User: What is the target, and where does the binder sit on it?

The target sequence: MISAYLNLVTRIHQELRELERVVARAERAIQAARERPEDQDLYIDSAALNLHDFYAGLERIFQQIGSTVDGHIPTGHNWHRELLQQMQSDLPDLRPPVLSTEVTNVLDEFLRFRHVLRNVYAFQFDPERIARLVNQLRPTWAKIQTELTTFASFLEQVGK

The starting binder sequence: SVEEDKEEILEVMRENGFTEDDAKEMRAALDADNDQTIFNIKAILVNLLEKYGPEAVPGLKKVAKALRKYFRKRGKVFGSQ

This is the structural model for those sequences.
């Protein structure tokens, strides 16, 4: 419904503000790990959990778009990846793609990392992998902010 | 025993300046004993680092050491060795 679209716009902007804090925390954690190598286990864990929270926060947005706009959220054991793919899809007569192919390709790596963290307590900790993901985080986040803000503008126009 | 091992972790928390509410949250995570337990405990430690800041690091390292011992006795890996 139209008012549901305007409520979704508000929720998207709220989540974008929280995601900026998550990105900043991940960056600070990697910097702290570098500056205090004797404490790096704690700071690598902090970076890893903020990388998880980054994808989880985005996925909350995707779920709300799926339910509010698309009328569909994937189910089954592969639903996380299917939901990401759904955000890339053009749904004629309904909405444009939410995310570019470029962004969804990069987000697949963050999703794979999330699975590692949640699965079989294998939450280790190659510090170089964590640092590489954090290095990708800010540039990817900048593209996501632009694309989600553009999509929010689409929703706002339709919701008028 | 398992109960004594859990209480040892909580006592390390109390000795290192964490509140009874902090210890209660850790106890609940240990008691849940499921496939998400280690993830949830790591999240608790990260949240305590955020709550108390860098001054908590020495205490958090002692708690992490106690947790590593607890999980090793049960054939599980907790963080980096």
């Amino acid at each position: 419904m139209i008012s549901a679209y305007l409520n979704l716009v508000t929720r998207i902007h709220q989540e974008l503000r929280e995601l900026e804090r998550v990105v900043a925390r991940a960056e600070r954690a990697i910097q702290a790990a570098r500056e205090r190598p004797e404490d790096q286990d704690l700071y690598i864990d902090s970076a890893a959990l903020n990388l998880h929270d980054f994808y989880a926060g985005l996925e909350r947005i995707f779920q709300q778009i799926g339910s509010t706009v698309d009328g569909h959220i994937p189910t089954g054991h592969n639903w996380h990846r299917e939901l990401l793919q759904q955000m890339q899809s053009d749904l004629p007569d309904l909405r444009p793609p939410v995310l570019s192919t470029e962004v969804t390709n990069v987000l697949d790596e963050f999703l794979r990392f999330r699975h590692v963290l949640r699965n079989v307590y294998a939450f280790q900790f190659d510090p170089e992998r964590i640092a590489r993901l954090v290095n990708q985080l800010r540039p990817t986040w900048a593209k996501i902010q632009t694309e989600l803000t553009t999509f929010a503008s689409f929703l706002e126009q339709v919701g008028k | 025993s398992v109960e004594e091992d859990k209480e040892e972790i909580l006592e390390v928390m109390r000795e290192n300046g964490f509140t009874e509410d902090d210890a209660k949250e850790m106890r609940a995570a240990l008691d849940a004993d499921n496939d998400q337990t280690i993830f949830n405990i790591k999240a608790i430690l990260v949240n305590l680092l955020e709550k108390y800041g860098p001054e908590a690091v020495p205490g958090l390292k002692k708690v992490a050491k106690a947790l590593r011992k607890y999980f090793r006795k049960r054939g599980k890996v907790f963080g980096s060795q």

Advisor: The target is a bacterial HepT-like domain-containing protein. Its site spans helices and nearby loops, mixing hydrophobic residues such as Leu42, Leu49 and Leu117 with acidic Asp39 and Asp45 and basic Arg25 and Arg118. The starting design, an 81-residue minibinder, meets it mainly through its third and fourth helices. Every structure and binding outcome here is computed rather than measured.

User: Each trial begins from the running best, for now the starting design. Does the K61Y variant lose affinity for the target?

Advisor: Yes, a great deal of predicted affinity is lost. Binder Lys61, in helix 4, forms a salt bridge with target Asp39 and a hydrogen bond to the backbone of target Glu38. The tyrosine variant cannot be placed reliably on the target, so its contacts are unknown. A bulky, neutral ring is probably a poor substitute for a flexible positive side chain beside this acidic loop. Lys61 stays.

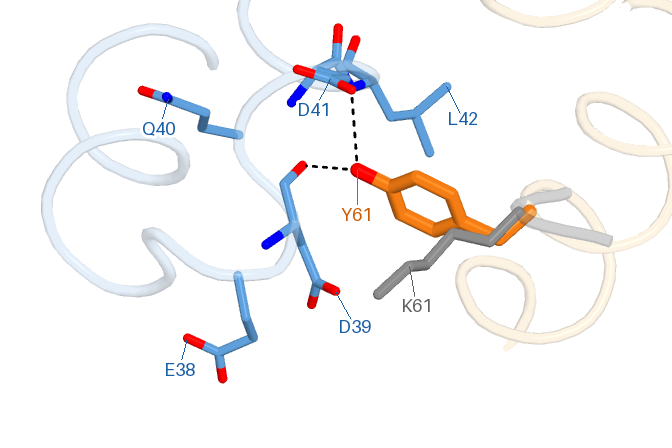
K61Y beside target Glu38, Asp39 and Leu42, with the old side chain in gray, the new one in orange and target residues in blue. Throughout, dashed lines are the polar contacts of just the one model drawn; the text goes by what most predictions agree on, which may be fewer bonds.

User: Does F39M reduce the binder's affinity for the target?

Advisor: Yes, predicted affinity decreases sharply. Binder Phe39, in helix 3, nestles against target Leu49, His52, Leu117 and Arg118. With methionine, no dependable bound arrangement emerges. Methionine is also hydrophobic, which suggests that this patch needs the broad, rigid shape of the ring as well. Phe39 is kept.

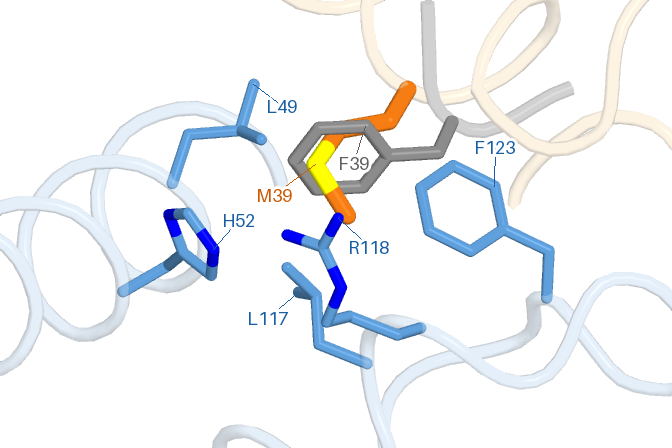
F39M among target Leu49, His52, Leu117, Arg118 and Phe123.

User: Briefly: what do Y52H and V77A together do to binding?

Advisor: They improve predicted binding, and both enter the running best. Binder position 52, in helix 3, has no lasting contact with the target as either tyrosine or histidine. In the binder's terminal loop, Val77 grazes target Tyr121 and Gln124, while Ala77 grazes target Ala122. These faint contacts do not explain the gain, and neither mutation can be credited alone.

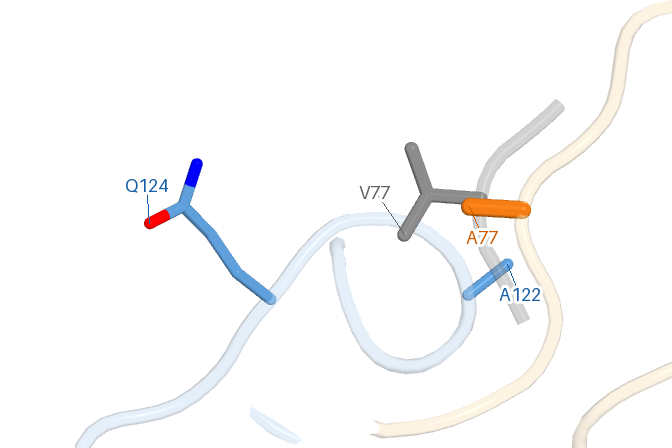
V77A near target Ala122 and Gln124.

User: Statement: L60Q would impair recognition of the target. True?

Advisor: True, recognition is predicted to be impaired. Binder Leu60, in helix 4, rests against target Leu42, whereas glutamine makes no consistent contact. Two leucines can shield each other from water, and a polar amide likely gives up that benefit. The running best retains Leu60.

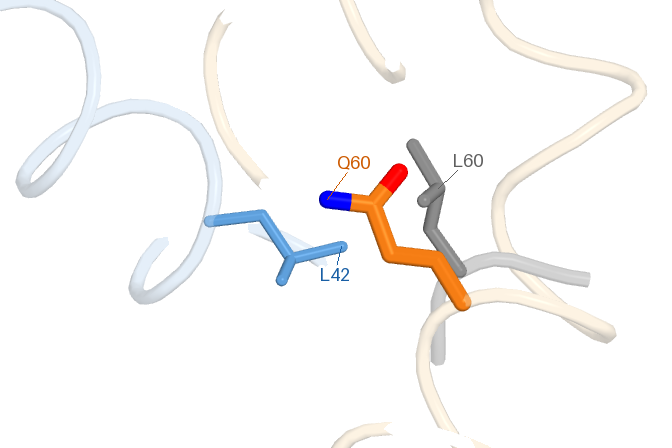
L60Q next to target Leu42.

User: Describe how the P54L variant binds the target compared with the running best.

Advisor: It is predicted to bind more weakly. Binder Pro54, in helix 4, only brushes target Tyr43, while leucine lies against target Arg36. That new contact does not account for the decline. Proline restricts the backbone and may help position the helix, though this is an inference. Pro54 remains.

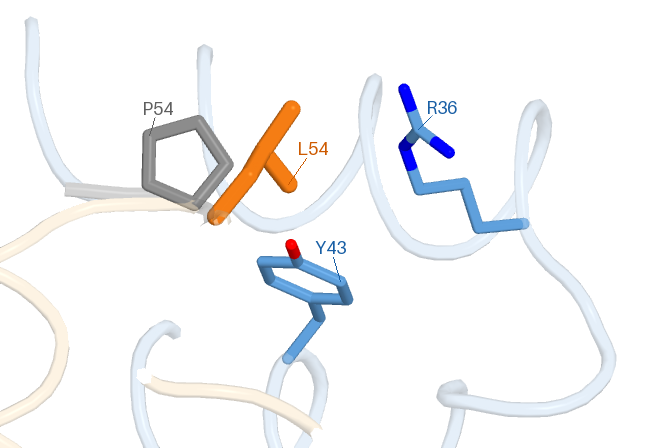
P54L with target Arg36 and Tyr43.

User: Characterise the binding outcome of K42L.

Advisor: Predicted binding is impaired. Binder Lys42, in helix 3, lies along target Asp45 and forms a salt bridge with it. Leucine touches target Asp45 and Phe123 but has no charge to pair with the acid. Elsewhere, binder Gln36 loses its hydrogen bond to the backbone of target Arg118. Binder Lys61 gains packing with target Leu42, and the backbone of binder Ser80 bonds to target Asp45, but these additions apparently fail to cover the losses. Lys42 stays.

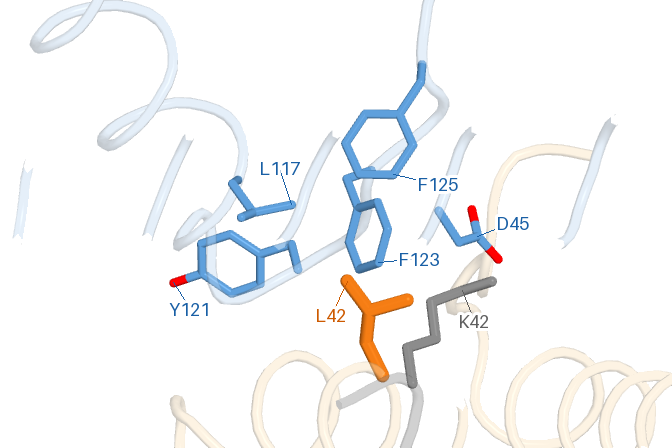
K42L amid target Asp45, Leu117, Tyr121, Phe123 and Phe125.

User: Does the A64S variant lose affinity for the target?

Advisor: No, it gains predicted affinity and becomes the running best. Binder Ala64, in helix 4, has no persistent target contact, and serine just reaches target Leu42. Farther away, the backbone of binder Gly79 gains a hydrogen bond to target Gln124. With so little direct contact, the benefit may be indirect, arising from how the binder's terminal loop settles.

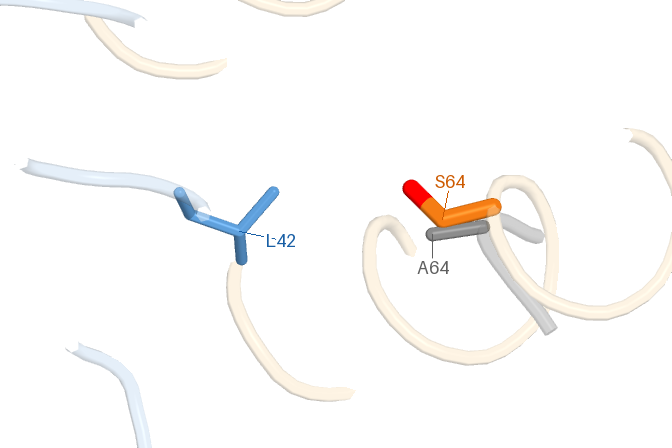
A64S near target Leu42.

User: Does combining Q36R and E50D reduce the binder's affinity for the target?

Advisor: Yes, computed affinity falls steeply. Both mutations lie in helix 3. Binder Gln36 hydrogen-bonds to the backbone and side chain of target Arg118, whereas arginine loses those bonds and puts a positive charge near another. Binder Phe39 also loses contact with target Arg118.

Binder Glu50 packs and forms a salt bridge with target Arg25, and hydrogen-bonds to target Ser46 and Asn50. The shorter aspartate keeps only the Arg25 interactions. Repulsion and reduced reach could both matter, but the trial cannot separate them. Neither mutation is carried forward.

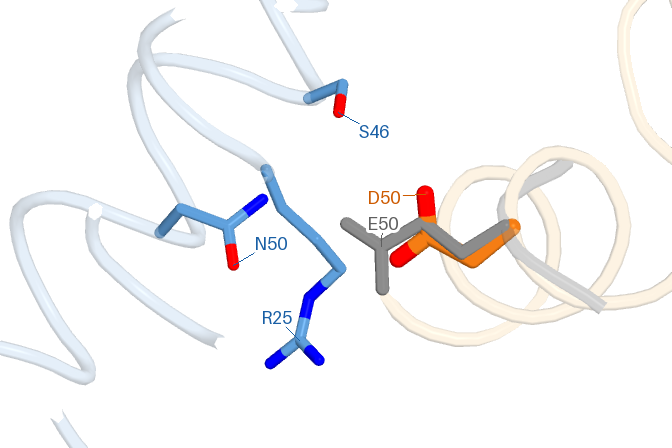
E50D with target Arg25, Ser46 and Asn50.

User: Briefly: V46N and binding?

Advisor: It improves predicted binding and joins the running best. Binder Val46, in helix 3, sits against target Asp45, Ser46 and Leu49. Asparagine still packs with target Ser46 and Leu49 and adds a hydrogen bond to that serine, so a small amide plausibly suits this partly polar spot.

Binder Ala77 also gains packing and a backbone hydrogen bond with target Tyr121, which may contribute. In exchange, binder Leu49 loses contact with target Leu42, and binder Glu50 gives up its bond to target Ser46.

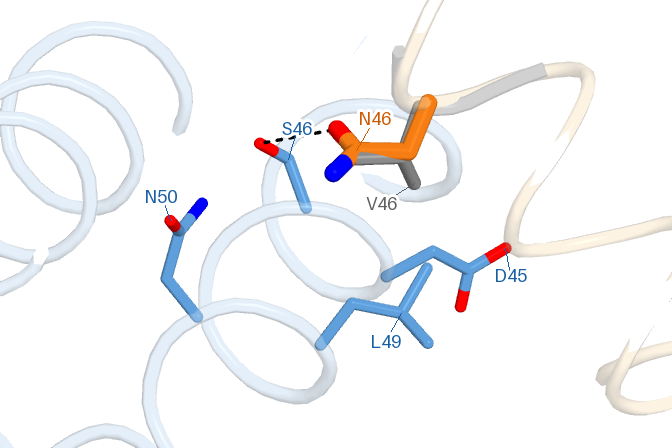
V46N beside target Asp45, Ser46, Leu49 and Asn50.

User: Statement: Q36E would impair recognition of the target. True?

Advisor: True, modelled recognition is impaired. Glutamate forms a salt bridge with target Arg118 in place of binder Gln36's hydrogen bonds to that residue's backbone and side chain. Binder Ala77 also loses its hold on target Tyr121. Glutamine can both donate and accept hydrogen bonds, while charged glutamate only accepts, so the amide's bonding pattern may be worth more here than an opposite charge. Gln36 is retained.

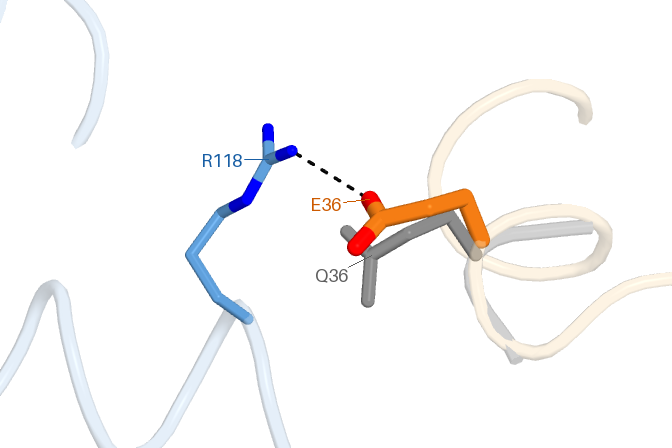
Q36E next to target Arg118.

User: Describe how the G75S variant binds compared with the running best.

Advisor: It is expected to bind far more weakly. Binder position 75, in the terminal loop, only skims target Tyr121 as either residue, so the contact changes lie elsewhere. Binder Gln36 loses its bond to the backbone of target Arg118, binder Ile38 leaves target Ala122, and binder Ala77 loses its backbone bond to target Tyr121. Meanwhile, binder Lys61 gains packing with target Leu42, and binder Arg68 forms a salt bridge with target Asp41. Glycine allows backbone angles that other residues resist, and the loop may need them. Gly75 stays.

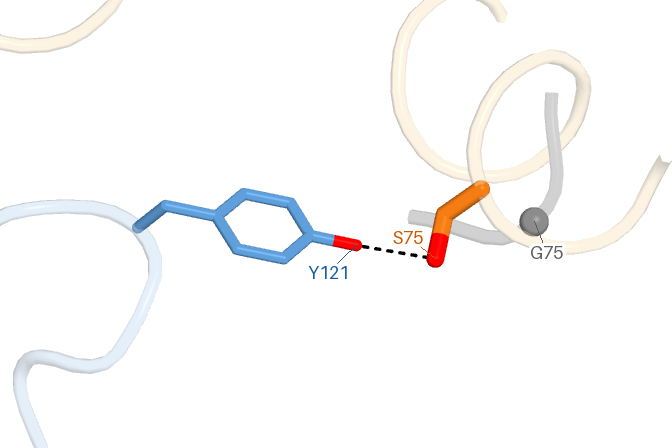
G75S near target Tyr121.

User: Characterise the binding outcome of P58E.

Advisor: Binding is predicted to be impaired. Binder Pro58, in helix 4, has no stable target contact, but glutamate brings a negative charge close to target Asp39. Binder Val57 loses contact with target Leu42, while binder Lys61 gains it and loses its bond to the backbone of target Glu38. Repulsion from the acidic loop is a plausible cause, as is removing proline's backbone restraint. Pro58 is kept.

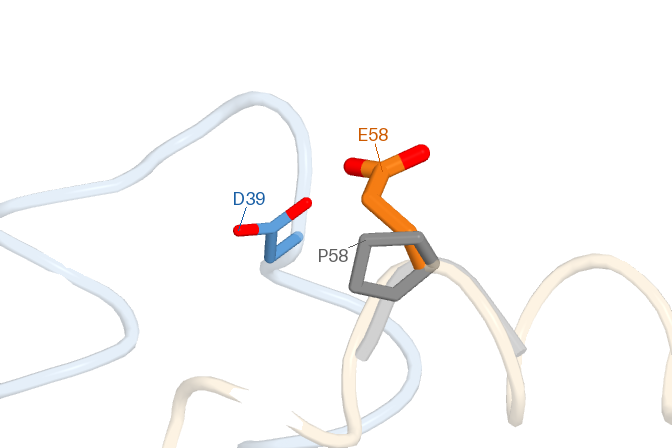
P58E beside target Asp39.

User: Does the variant with F39L and S80Y lose affinity for the target?

Advisor: Yes, the predicted loss is large. In the running best, binder Phe39 touches target Leu49, His52, Leu117, Arg118 and Phe123, of which leucine reaches only Leu117. In the terminal loop, binder Ser80 hydrogen-bonds to target Asp41. Tyrosine instead lies against target Asp41, Asp45 and Gln124 and bonds to the backbone of target Phe125.

Binder Glu50 also switches its salt bridge from target Arg25 to Arg28 and loses its bond to target Asn50, while binder Ile38 leaves target Ala122. An underfilled patch at binder position 39 would agree with F39M, but S80Y may share the blame. Neither is kept.

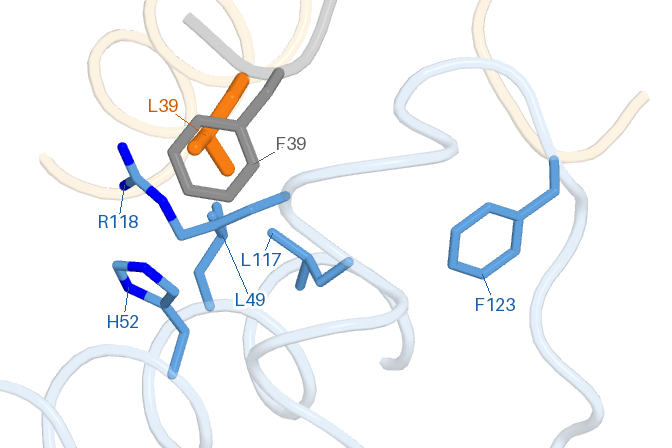
F39L among target Leu49, His52, Leu117, Arg118 and Phe123.

User: Does G79S reduce the binder's affinity for the target?

Advisor: Yes, predicted affinity decreases. The backbone of binder Gly79, in the terminal loop, hydrogen-bonds to target Gln124 and to the backbone of target Ala122. Serine makes only glancing contact with target Asp41, Phe123 and Gln124. Binder Ile38 parts from target Ala122, and binder Ala77 from target Tyr121, although binder Gln81 gains packing and a hydrogen bond with target Asp41. Even a small side chain may stop this loop from lying closely along the target. Gly79 remains.

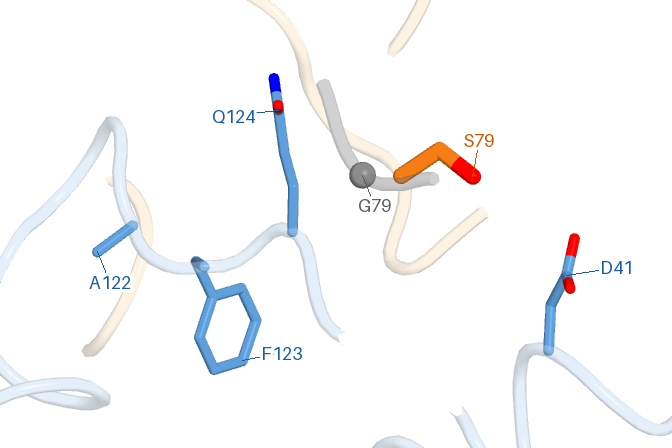
G79S with target Asp41, Ala122, Phe123 and Gln124.

User: Briefly: Q81S and binding?

Advisor: Essentially no effect is predicted. Gln81, the binder's last residue, only brushes target Gln124, and serine has no sustained contact, so there is probably little to lose. The running best keeps Gln81.

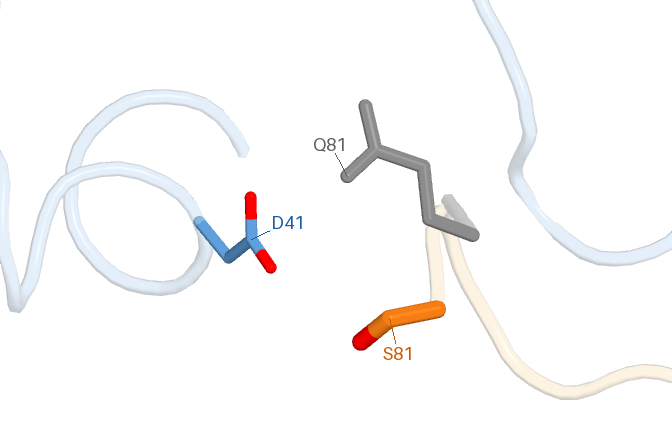
Q81S shown with target Asp41.

User: Which design is best overall?

Advisor: The one carrying V46N, Y52H, A64S and V77A. It is predicted to bind far better than the starting design, and its interface is modelled with confidence.

Its sequence: SVEEDKEEILEVMRENGFTEDDAKEMRAALDADNDQTIFNIKAILNNLLEKHGPEAVPGLKKVSKALRKYFRKRGKAFGSQ

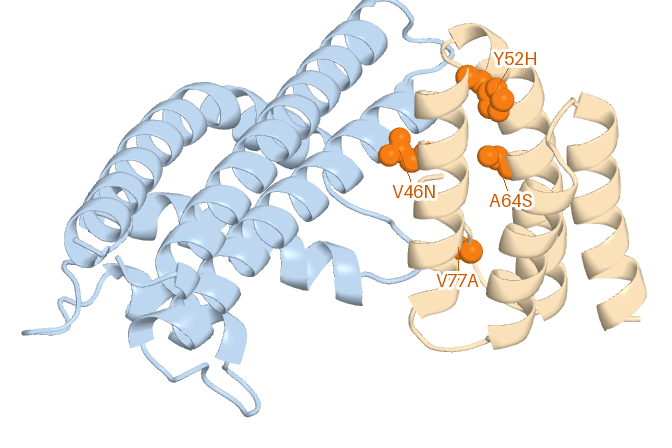
The whole final complex, with the target in pale blue, the binder in pale orange and side chains that differ from the start as orange spheres.

User: What does this target want from a binder?

Advisor: The predictions favor a helix 3 that sets an aromatic ring, Phe39, into the patch around target Leu49, His52 and Leu117. Around it they favor matched polar groups: the amides of binder Gln36 and Asn46 for target Arg118 and Ser46, and positive Lys42 for target Asp45. Binder Glu50 reaches target Arg25 and Asn50, though its contribution is not isolated.

In helix 4, they favor positive Lys61 beside target Glu38 and Asp39, hydrophobic Leu60 near target Leu42, serine at 64, and keeping the prolines at 54 and 58. In the binder's terminal loop, they favor small residues, especially Gly75 and Gly79, which probably let its backbone bond to the target loop from Tyr121 to Gln124.

They disfavor replacing the Phe39 ring with an aliphatic chain, removing either lysine's charge, placing a charge at binder position 36, bringing an acid near target Asp39, and adding side chains to the loop glycines.